The target is a DOMON-like domain-containing protein from Bdellovibrio.

Target sequence: MNLLQPFVRTPLTEQFKISSDLQRVSSEKIEITFQFSGPLHKIQWPDPLIIESRQDELWKTTCLEAFLGAGSEPKDSYIEINCSPNGNWNAYSFSSYREGMTPSAHITVRLKEKSIQDQNAVFKIELHSTQAIATACIGLTAVTEFTDGEKAYWALRHPKSTADFHDKNGWKT

Starting binder sequence: QSLEEVEDDLIILVIRFFSSLQIGAKDEAKKALKKFKKAAKKFMKSPNFSKEEKKRVKKRFGGNMEKLVEKMEKLLQ

In silico complex, binder last:
């Protein structure tokens, strides 16, 4: 498990620990775990839905994310996946740093497990692909929206003076 | 292969079908449906699972696998 760092440390973010890990199950299947500790009632959790679906702009509310690629250079292509705690999801291909964003037809994301308790939450996300997924370089990130409307941006590292999850200098090799 | 693994494989194929249609990836939706039909048929004919186990999995998909396939085929037309 890798501890995620908030971009800005505040009295609110200090009350939480968020950790994540990525495990390859096969060339076409990946499991990503997120673990939260702290006063979870202060996080705004998206409303449950009857039918989970692909949705854009999930990062505008509490959202679990991963970035996957074969290389760490800005010219290298990569995949971003998003998973809401309510099970809505998306997956995008990028041809280079923040360029060429298109929905991926090859990646399916499933929230397989969800447990939200008073002081702990666990989310297990499965990625399924029709093609081999490169994981030589990975980003693990989260967006938390708090009940007061503020947001925090969590990543393995924050290499810039702005929150930028796409910056591969913040990924793990 | 366990009953849970077979059920999960079938669920993923249905999710892939509908999500591919949503983004206009019709070829990927067709591939997912073809794989679902093959896997569902193999499952229903398998001697490795009881009648009760097959009924439980069918219930997950609305109780009739062929009816679900017909609906998915209509959506491709």
């Amino acid at each position: 498990m890798n501890l995620l760092q908030p971009f800005v440390r505040t009295p609110l973010t200090e009350q939480f620990k968020i950790s994540s890990d990525l495990q390859r199950v096969s060339s076409e299947k990946i499991e990503i775990t997120f673990q939260f500790s702290g006063p979870l009632h202060k996080i705004q959790w998206p409303d449950p839905l009857i039918i989970e679906s692909r949705q854009d702009e999930l990062w505008k509310t509490t959202c679990l994310e991963a970035f996957l690629g074969a290389g760490s250079e800005p010219k290298d292509s990569y995949i971003e996946i998003n998973c809401s705690p309510n099970g809505n999801w998306n997956a995008y291909s990028f041809s280079s740093y923040r360029e060429g964003m298109t929905p991926s037809a090859h990646i399916t994301v499933r929230l397989k497990e969800k447990s939200i308790q008073d002081q702990n939450a666990v989310f297990k996300i499965e990625l399924h692909s029709t093609q081999a997924i490169a994981t030589a370089c990975i980003g693990l990130t989260a967006v938390t929206e708090f009940t007061d409307g503020e947001k925090a941006y969590w990543a393995l590292r924050h290499p810039k003076s702005t929150a930028d999850f796409h910056d591969k200098n913040g990924w793990k090799t | 292969q366990s009953l849970e693994e077979v059920e999960d494989d079938l669920i993923i194929l249905v999710i892939r079908f509908f999500s591919s249609l949503q983004i206009g990836a019709k070829d990927e939706a067709k591939k997912a449906l073809k794989k679902f039909k093959k896997a569902a048929k193999k499952f229903m004919k398998s001697p490795n699972f009881s009648k009760e186990e097959k009924k439980r999995v069918k219930k997950r998909f609305g109780g009739n696998m062929e009816k679900l396939v017909e609906k998915m085929e209509k959506l491709l037309q």

All structures and binding changes here come from a computer model judging predicted interfaces, not from measurement.

Q: Trial 1 applies p.Arg16Tyr/p.Gln22Tyr to the starting binder, the first template (the best design so far). In helix 1, Arg16 rests against target Thr130, and Gln22 lies against target Arg54, hydrogen-bonding to its backbone. Is predicted binding better, worse or the same?

A: Far worse. The model cannot place the variant reliably. Rigid rings may fit poorly where flexible polar chains sat, but neither substitution can be singled out.

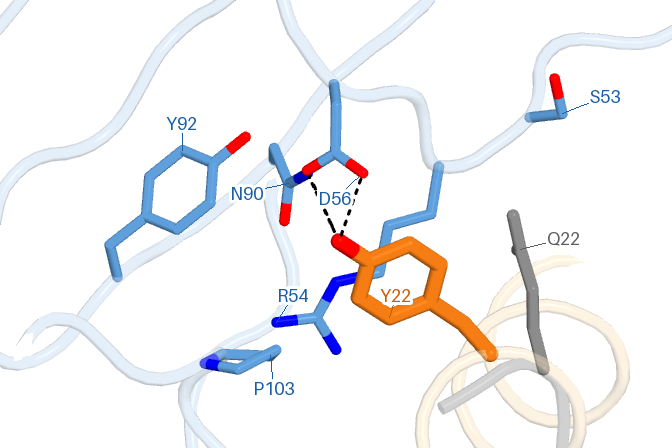
The p.Gln22Tyr site near target Arg54, Asp56 and Tyr92, with the old side chain gray, the new one orange and target residues blue. Here and below, any dashes link polar atoms that lie close in one sampled model; the text follows the consensus of the predictions, so the two can differ.

Q: Trial 2 is p.Ser20Asn/p.Glu66Lys. Binder Ser20 grazes target Ala105, while Glu66, in helix 4, has no lasting target contact. Is this positive, negative or null for predicted affinity?

A: Positive, most likely, and both substitutions enter the template. Asn20 nestles against Ala105 and hydrogen-bonds to its backbone, while Lys66 makes no lasting contact. The amide's longer reach is a plausible cause, though it is not tested alone.

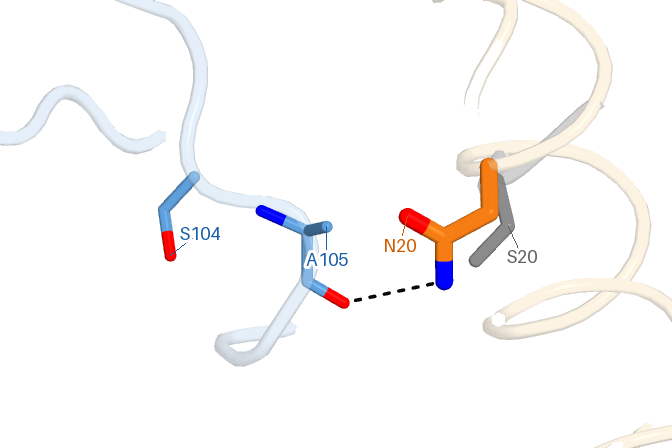
The p.Ser20Asn site beside target Ser104 and Ala105.

Q: Trial 3 is p.Gln22Asn/p.Glu28Val. Binder Gln22 bonds to the backbone of target Arg54, and Glu28, in helix 2, leans on target Ala105. Is the binder predicted to become less sticky?

A: Yes, much less, with no dependable bound arrangement. Both side chains get shorter, so either may fall short of its partner.

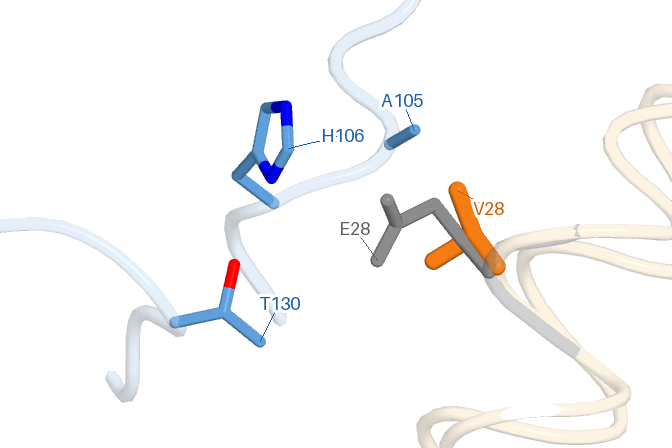
The p.Glu28Val site, laid onto the template's pose, near target Ala105, His106 and Thr130.

Q: Trial 4 is p.Ile12Thr/p.Asn20Asp. Binder Ile12, in helix 1, sits against target Arg110 and His128, and Asn20 bonds to the backbone of target Ala105. Does the model rank this above, below or level with the template?

A: Far below, and it finds no convincing placement. Threonine offers less nonpolar surface, and aspartate lacks asparagine's hydrogen-bond donor. Either loss could matter.

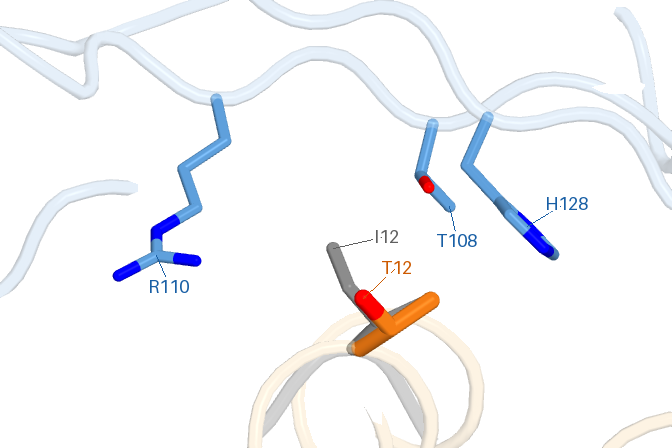
The p.Ile12Thr site with target Thr108, Arg110 and His128.

Q: Trial 5 makes p.Ile12Ser alone, at the binder's contact with target Arg110 and His128. What is the expected effect on affinity: positive, negative or null?

A: Strongly negative. The binder's position on the target becomes uncertain. Small, polar serine probably cannot fill the space that isoleucine occupies over this strand surface.

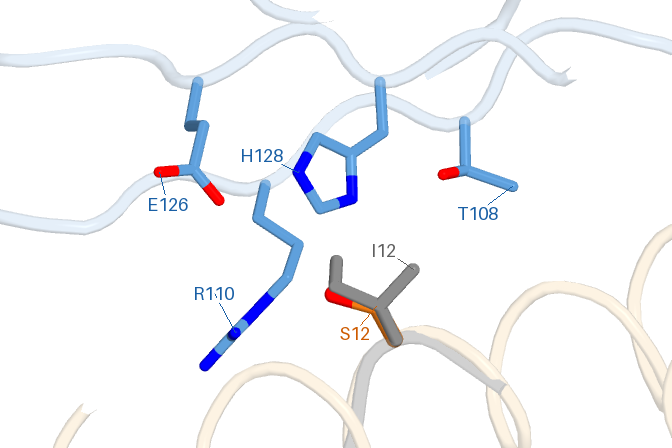
The p.Ile12Ser site with target Thr108, Arg110, Glu126 and His128.

Q: Trial 6 is p.Glu5Asp, early in helix 1, where binder Glu5 has no persistent target partner. Does the modelled binder lose stickiness?

A: No, it is about equally sticky, and the template stands. Asp5 also lacks a partner and keeps the same charge, so the interface presumably changes little.

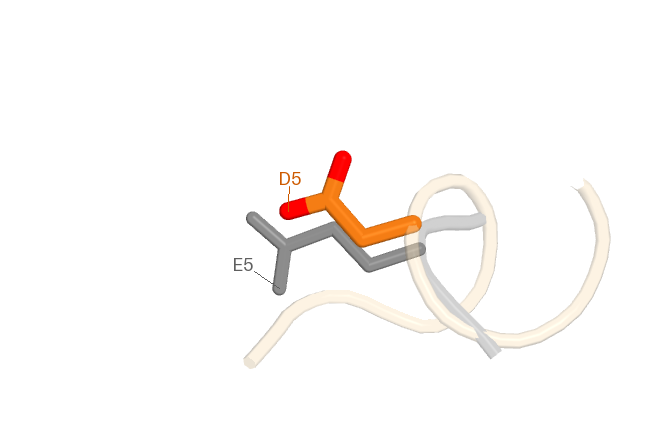
The p.Glu5Asp site, with no target residue near enough to draw.

Q: Trial 7 is p.Ser19Gly. Binder Ser19, in helix 1, touches target Trp89. Is predicted binding better, worse or the same?

A: Better, and Gly19 joins the template. Its backbone hydrogen-bonds to target Arg54, while binder Ile12 trades target Arg110 for Thr108. Glycine usually destabilizes helices, but removing the side chain may let this one settle closer to the target.

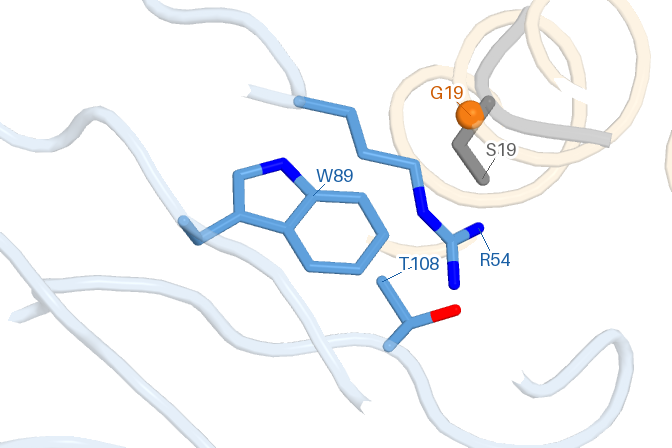
The p.Ser19Gly site with target Arg54, Trp89 and Thr108.

Q: Trial 8 is p.Ile12Glu/p.Val69Ala. Binder Ile12 now rests on target Thr108 and His128, and Val69, in helix 4, makes no regular target contact. Is the pair positive, negative or null for computed affinity?

A: Strongly negative, with no trustworthy complex. A charge at a nonpolar contact is the likelier culprit, given trial 5, but Ala69 could also loosen the binder's fold.

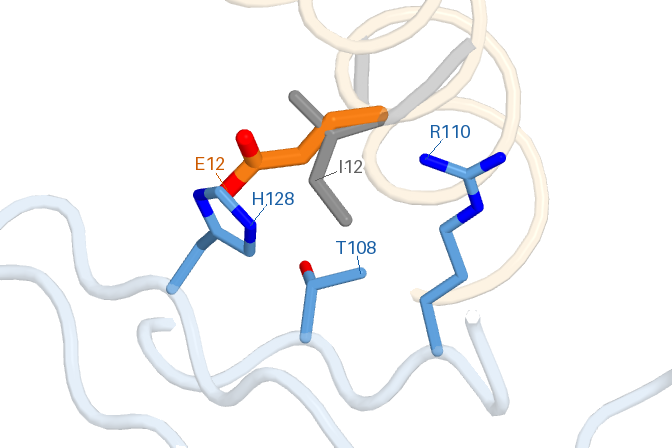
The p.Ile12Glu site, laid onto the template's pose, with target Thr108, Arg110 and His128.

Q: Trial 9 is p.Arg60Lys. Binder Arg60, in helix 3, lies near target Arg110, which is also positive. Is the variant expected to be less sticky?

A: No, about equally sticky, so Arg60 stays. Lys60 has no lasting target contact, which suggests that the repulsion costs little.

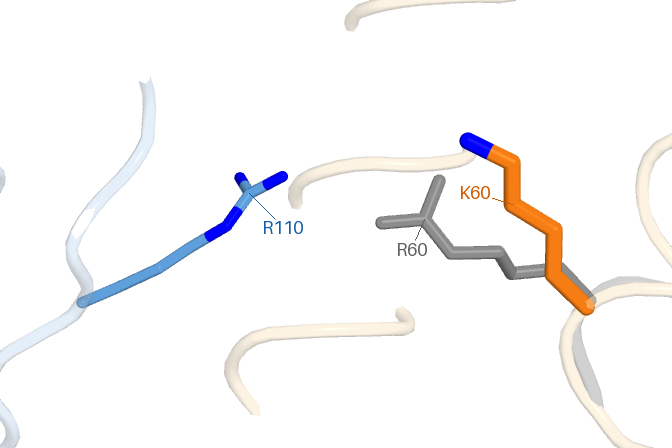
The p.Arg60Lys site near target Arg110.

Q: Trial 10 is p.Ile11Ala. Binder Ile11, in helix 1, lies against target Arg110. Is modelled binding better, worse or the same?

A: Worse. Ala11 still touches Arg110, and binder Ile12 regains contact with it, but a methyl group probably covers too little of the arginine's long side chain.

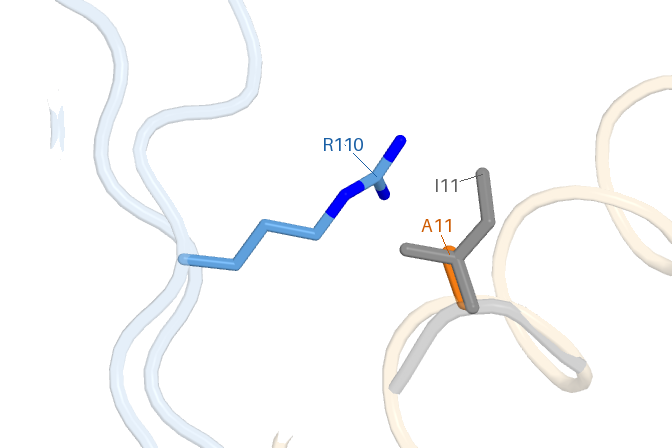
The p.Ile11Ala site beside target Arg110.

Q: Trial 11 makes p.Ile12Thr alone, where binder Ile12 meets target Thr108 and His128. Does it rate as positive, negative or null for predicted affinity?

A: Negative, most likely. Thr12 keeps His128 but loses Thr108. Threonine branches like isoleucine, so the shortfall probably reflects its smaller size and polar hydroxyl.

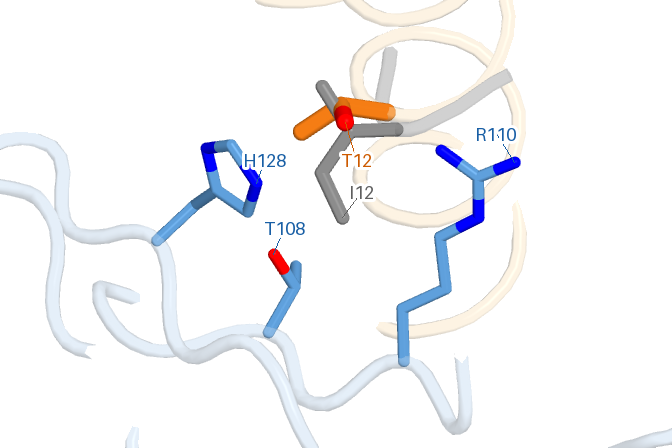
The p.Ile12Thr site with target Thr108, Arg110 and His128.

Q: Trial 12 is p.Ser2Thr/p.Glu53Arg. Neither binder Ser2, in a loop, nor Glu53, in helix 3, consistently touches the target. Does predicted stickiness fall?

A: No, it is about the same, and the template is unchanged. The new residues also stay off the target, which probably explains why even a charge reversal is tolerated.

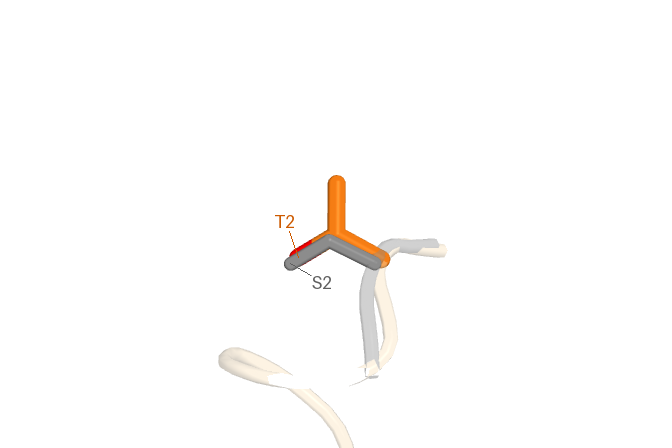
The p.Ser2Thr site, with no target residue close enough to show.

Q: Trial 13 is p.Ile15Met. Binder Ile15, in helix 1, contacts target Trp89, Thr108 and Arg110. Is the variant predicted to bind better, worse or the same?

A: Better, and Met15 enters the template. It has the same partners, while binder Ile12 shifts from target Thr108 back to Arg110. The contacts alone do not explain the gain, though flexible, unbranched methionine may fit this surface more closely.

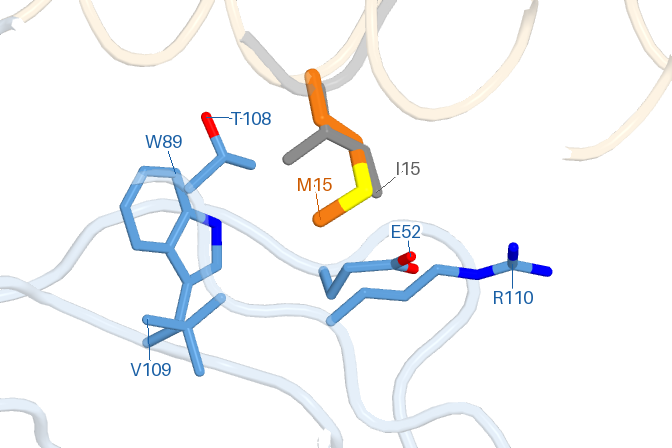
The p.Ile15Met site with target Trp89, Thr108 and Arg110.

Q: Trial 14 makes p.Ile12Ser in this template, where binder Ile12 lies on target Arg110 and His128. Is the computed effect on affinity positive, negative or null?

A: Strongly negative. Ser12 hydrogen-bonds to His128, and the interface rearranges. Binder Arg16 replaces Met15 on target Thr108, binder Asp9 pairs with target Lys29, and binder Asp8 nears the like-charged target Glu126. The new polar bonds apparently cannot replace isoleucine's packing.

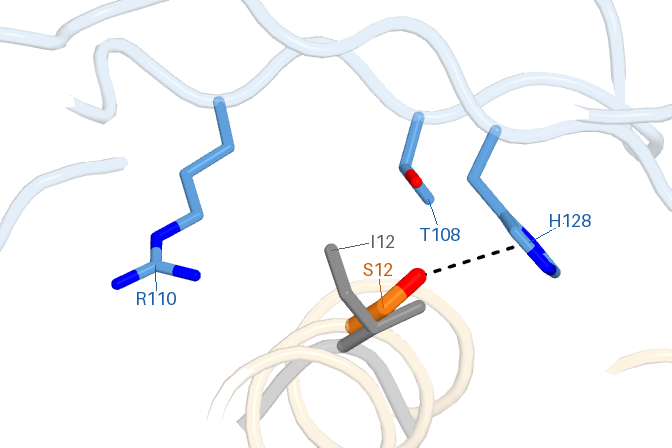
The p.Ile12Ser site with target Thr108, Arg110 and His128.

Q: Trial 15 is p.Ile11Asp, at binder Ile11's contact with target Arg110. Does the model make the binder less sticky?

A: Yes, less sticky, even though Asp11 forms a salt bridge with Arg110. As with alanine, the likely cost is lost nonpolar coverage, which the charge pair does not repay.

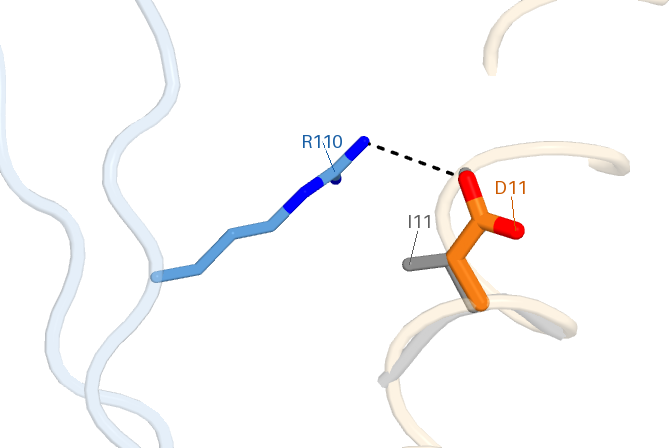
The p.Ile11Asp site beside target Arg110.

Q: Trial 16 is p.Gly19Asp/p.Ala25Ile. Binder Gly19 now only brushes target Arg54 and Trp89, and Ala25, in a loop, skims target Ala105. Is expected binding better, worse or the same?

A: Far worse, and no credible docking emerges. Crowding at position 19 would agree with trial 7, but the bulkier Ile25 may contribute too.

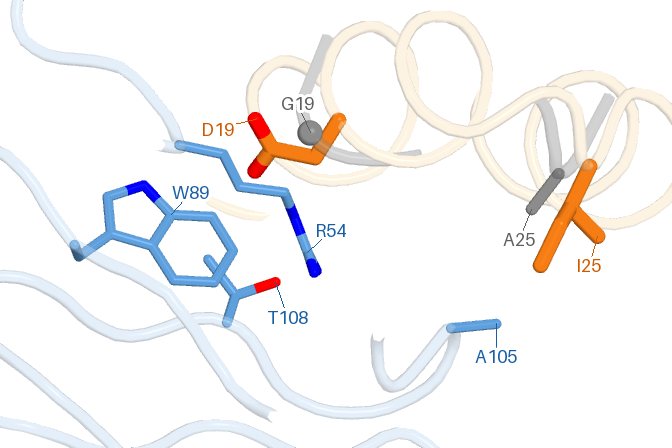
The p.Gly19Asp/p.Ala25Ile sites with target Arg54, Trp89, Ala105 and Thr108.

Q: Trial 17 is p.Asp8Glu. Binder Asp8, in helix 1, forms salt bridges with target Arg110 and Lys112. Is this positive, negative or null for predicted affinity?

A: Null, most likely, so Asp8 stays. Glu8 keeps the Arg110 bridge, merely rests against Lys112, and approaches the negative target Glu126. The longer acid seems to offer no net advantage.

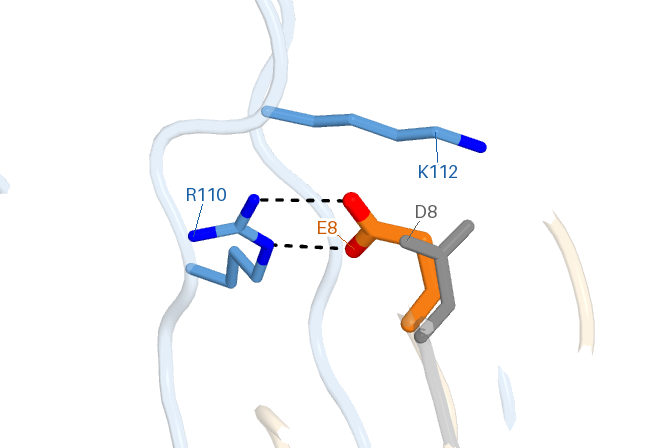
The p.Asp8Glu site with target Arg110 and Lys112.

The best design overall comes from trial 13 and carries p.Ile15Met/p.Ser19Gly/p.Ser20Asn/p.Glu66Lys. It is predicted to bind far better than the starting binder, with a confidently modelled interface.

Final binder sequence: QSLEEVEDDLIILVMRFFGNLQIGAKDEAKKALKKFKKAAKKFMKSPNFSKEEKKRVKKRFGGNMKKLVEKMEKLLQ

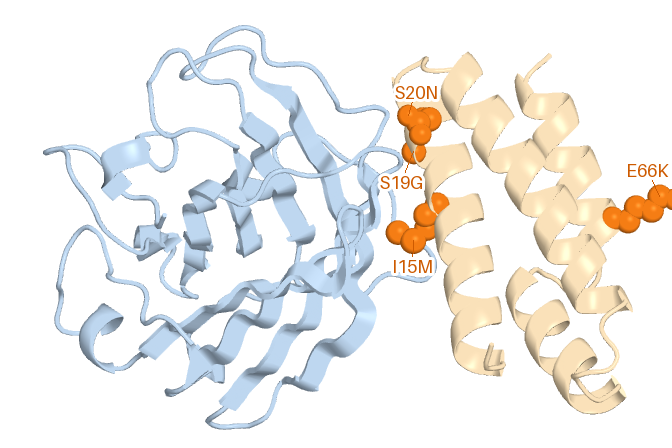
The final complex, with the target pale blue, the binder pale orange and side chains that differ from the start as orange spheres.

The predictions favor a binder whose first helix lays nonpolar side chains across the target's strands. That means isoleucine at 11 against target Arg110, isoleucine at 12 against Arg110 and His128, and methionine at 15 against Trp89, Thr108 and Arg110. Either acid serves at binder position 8, facing target Arg110 and Lys112.

Toward the target's loops, the model prefers glycine at binder position 19. Binder Asn20 and Gln22 bond to the backbones of target Ala105 and Arg54, respectively, although both are varied only alongside other substitutions. Binder Arg16, Ile23 and Glu28 complete the contact surface, with their individual worth untested.

The predictions argue against smaller or polar residues at binder positions 11 and 12, even when they gain a salt bridge or hydrogen bond, and more tentatively against bulk at 19. The substitutions tried at peripheral positions 2, 5, 53 and 60 make little predicted difference.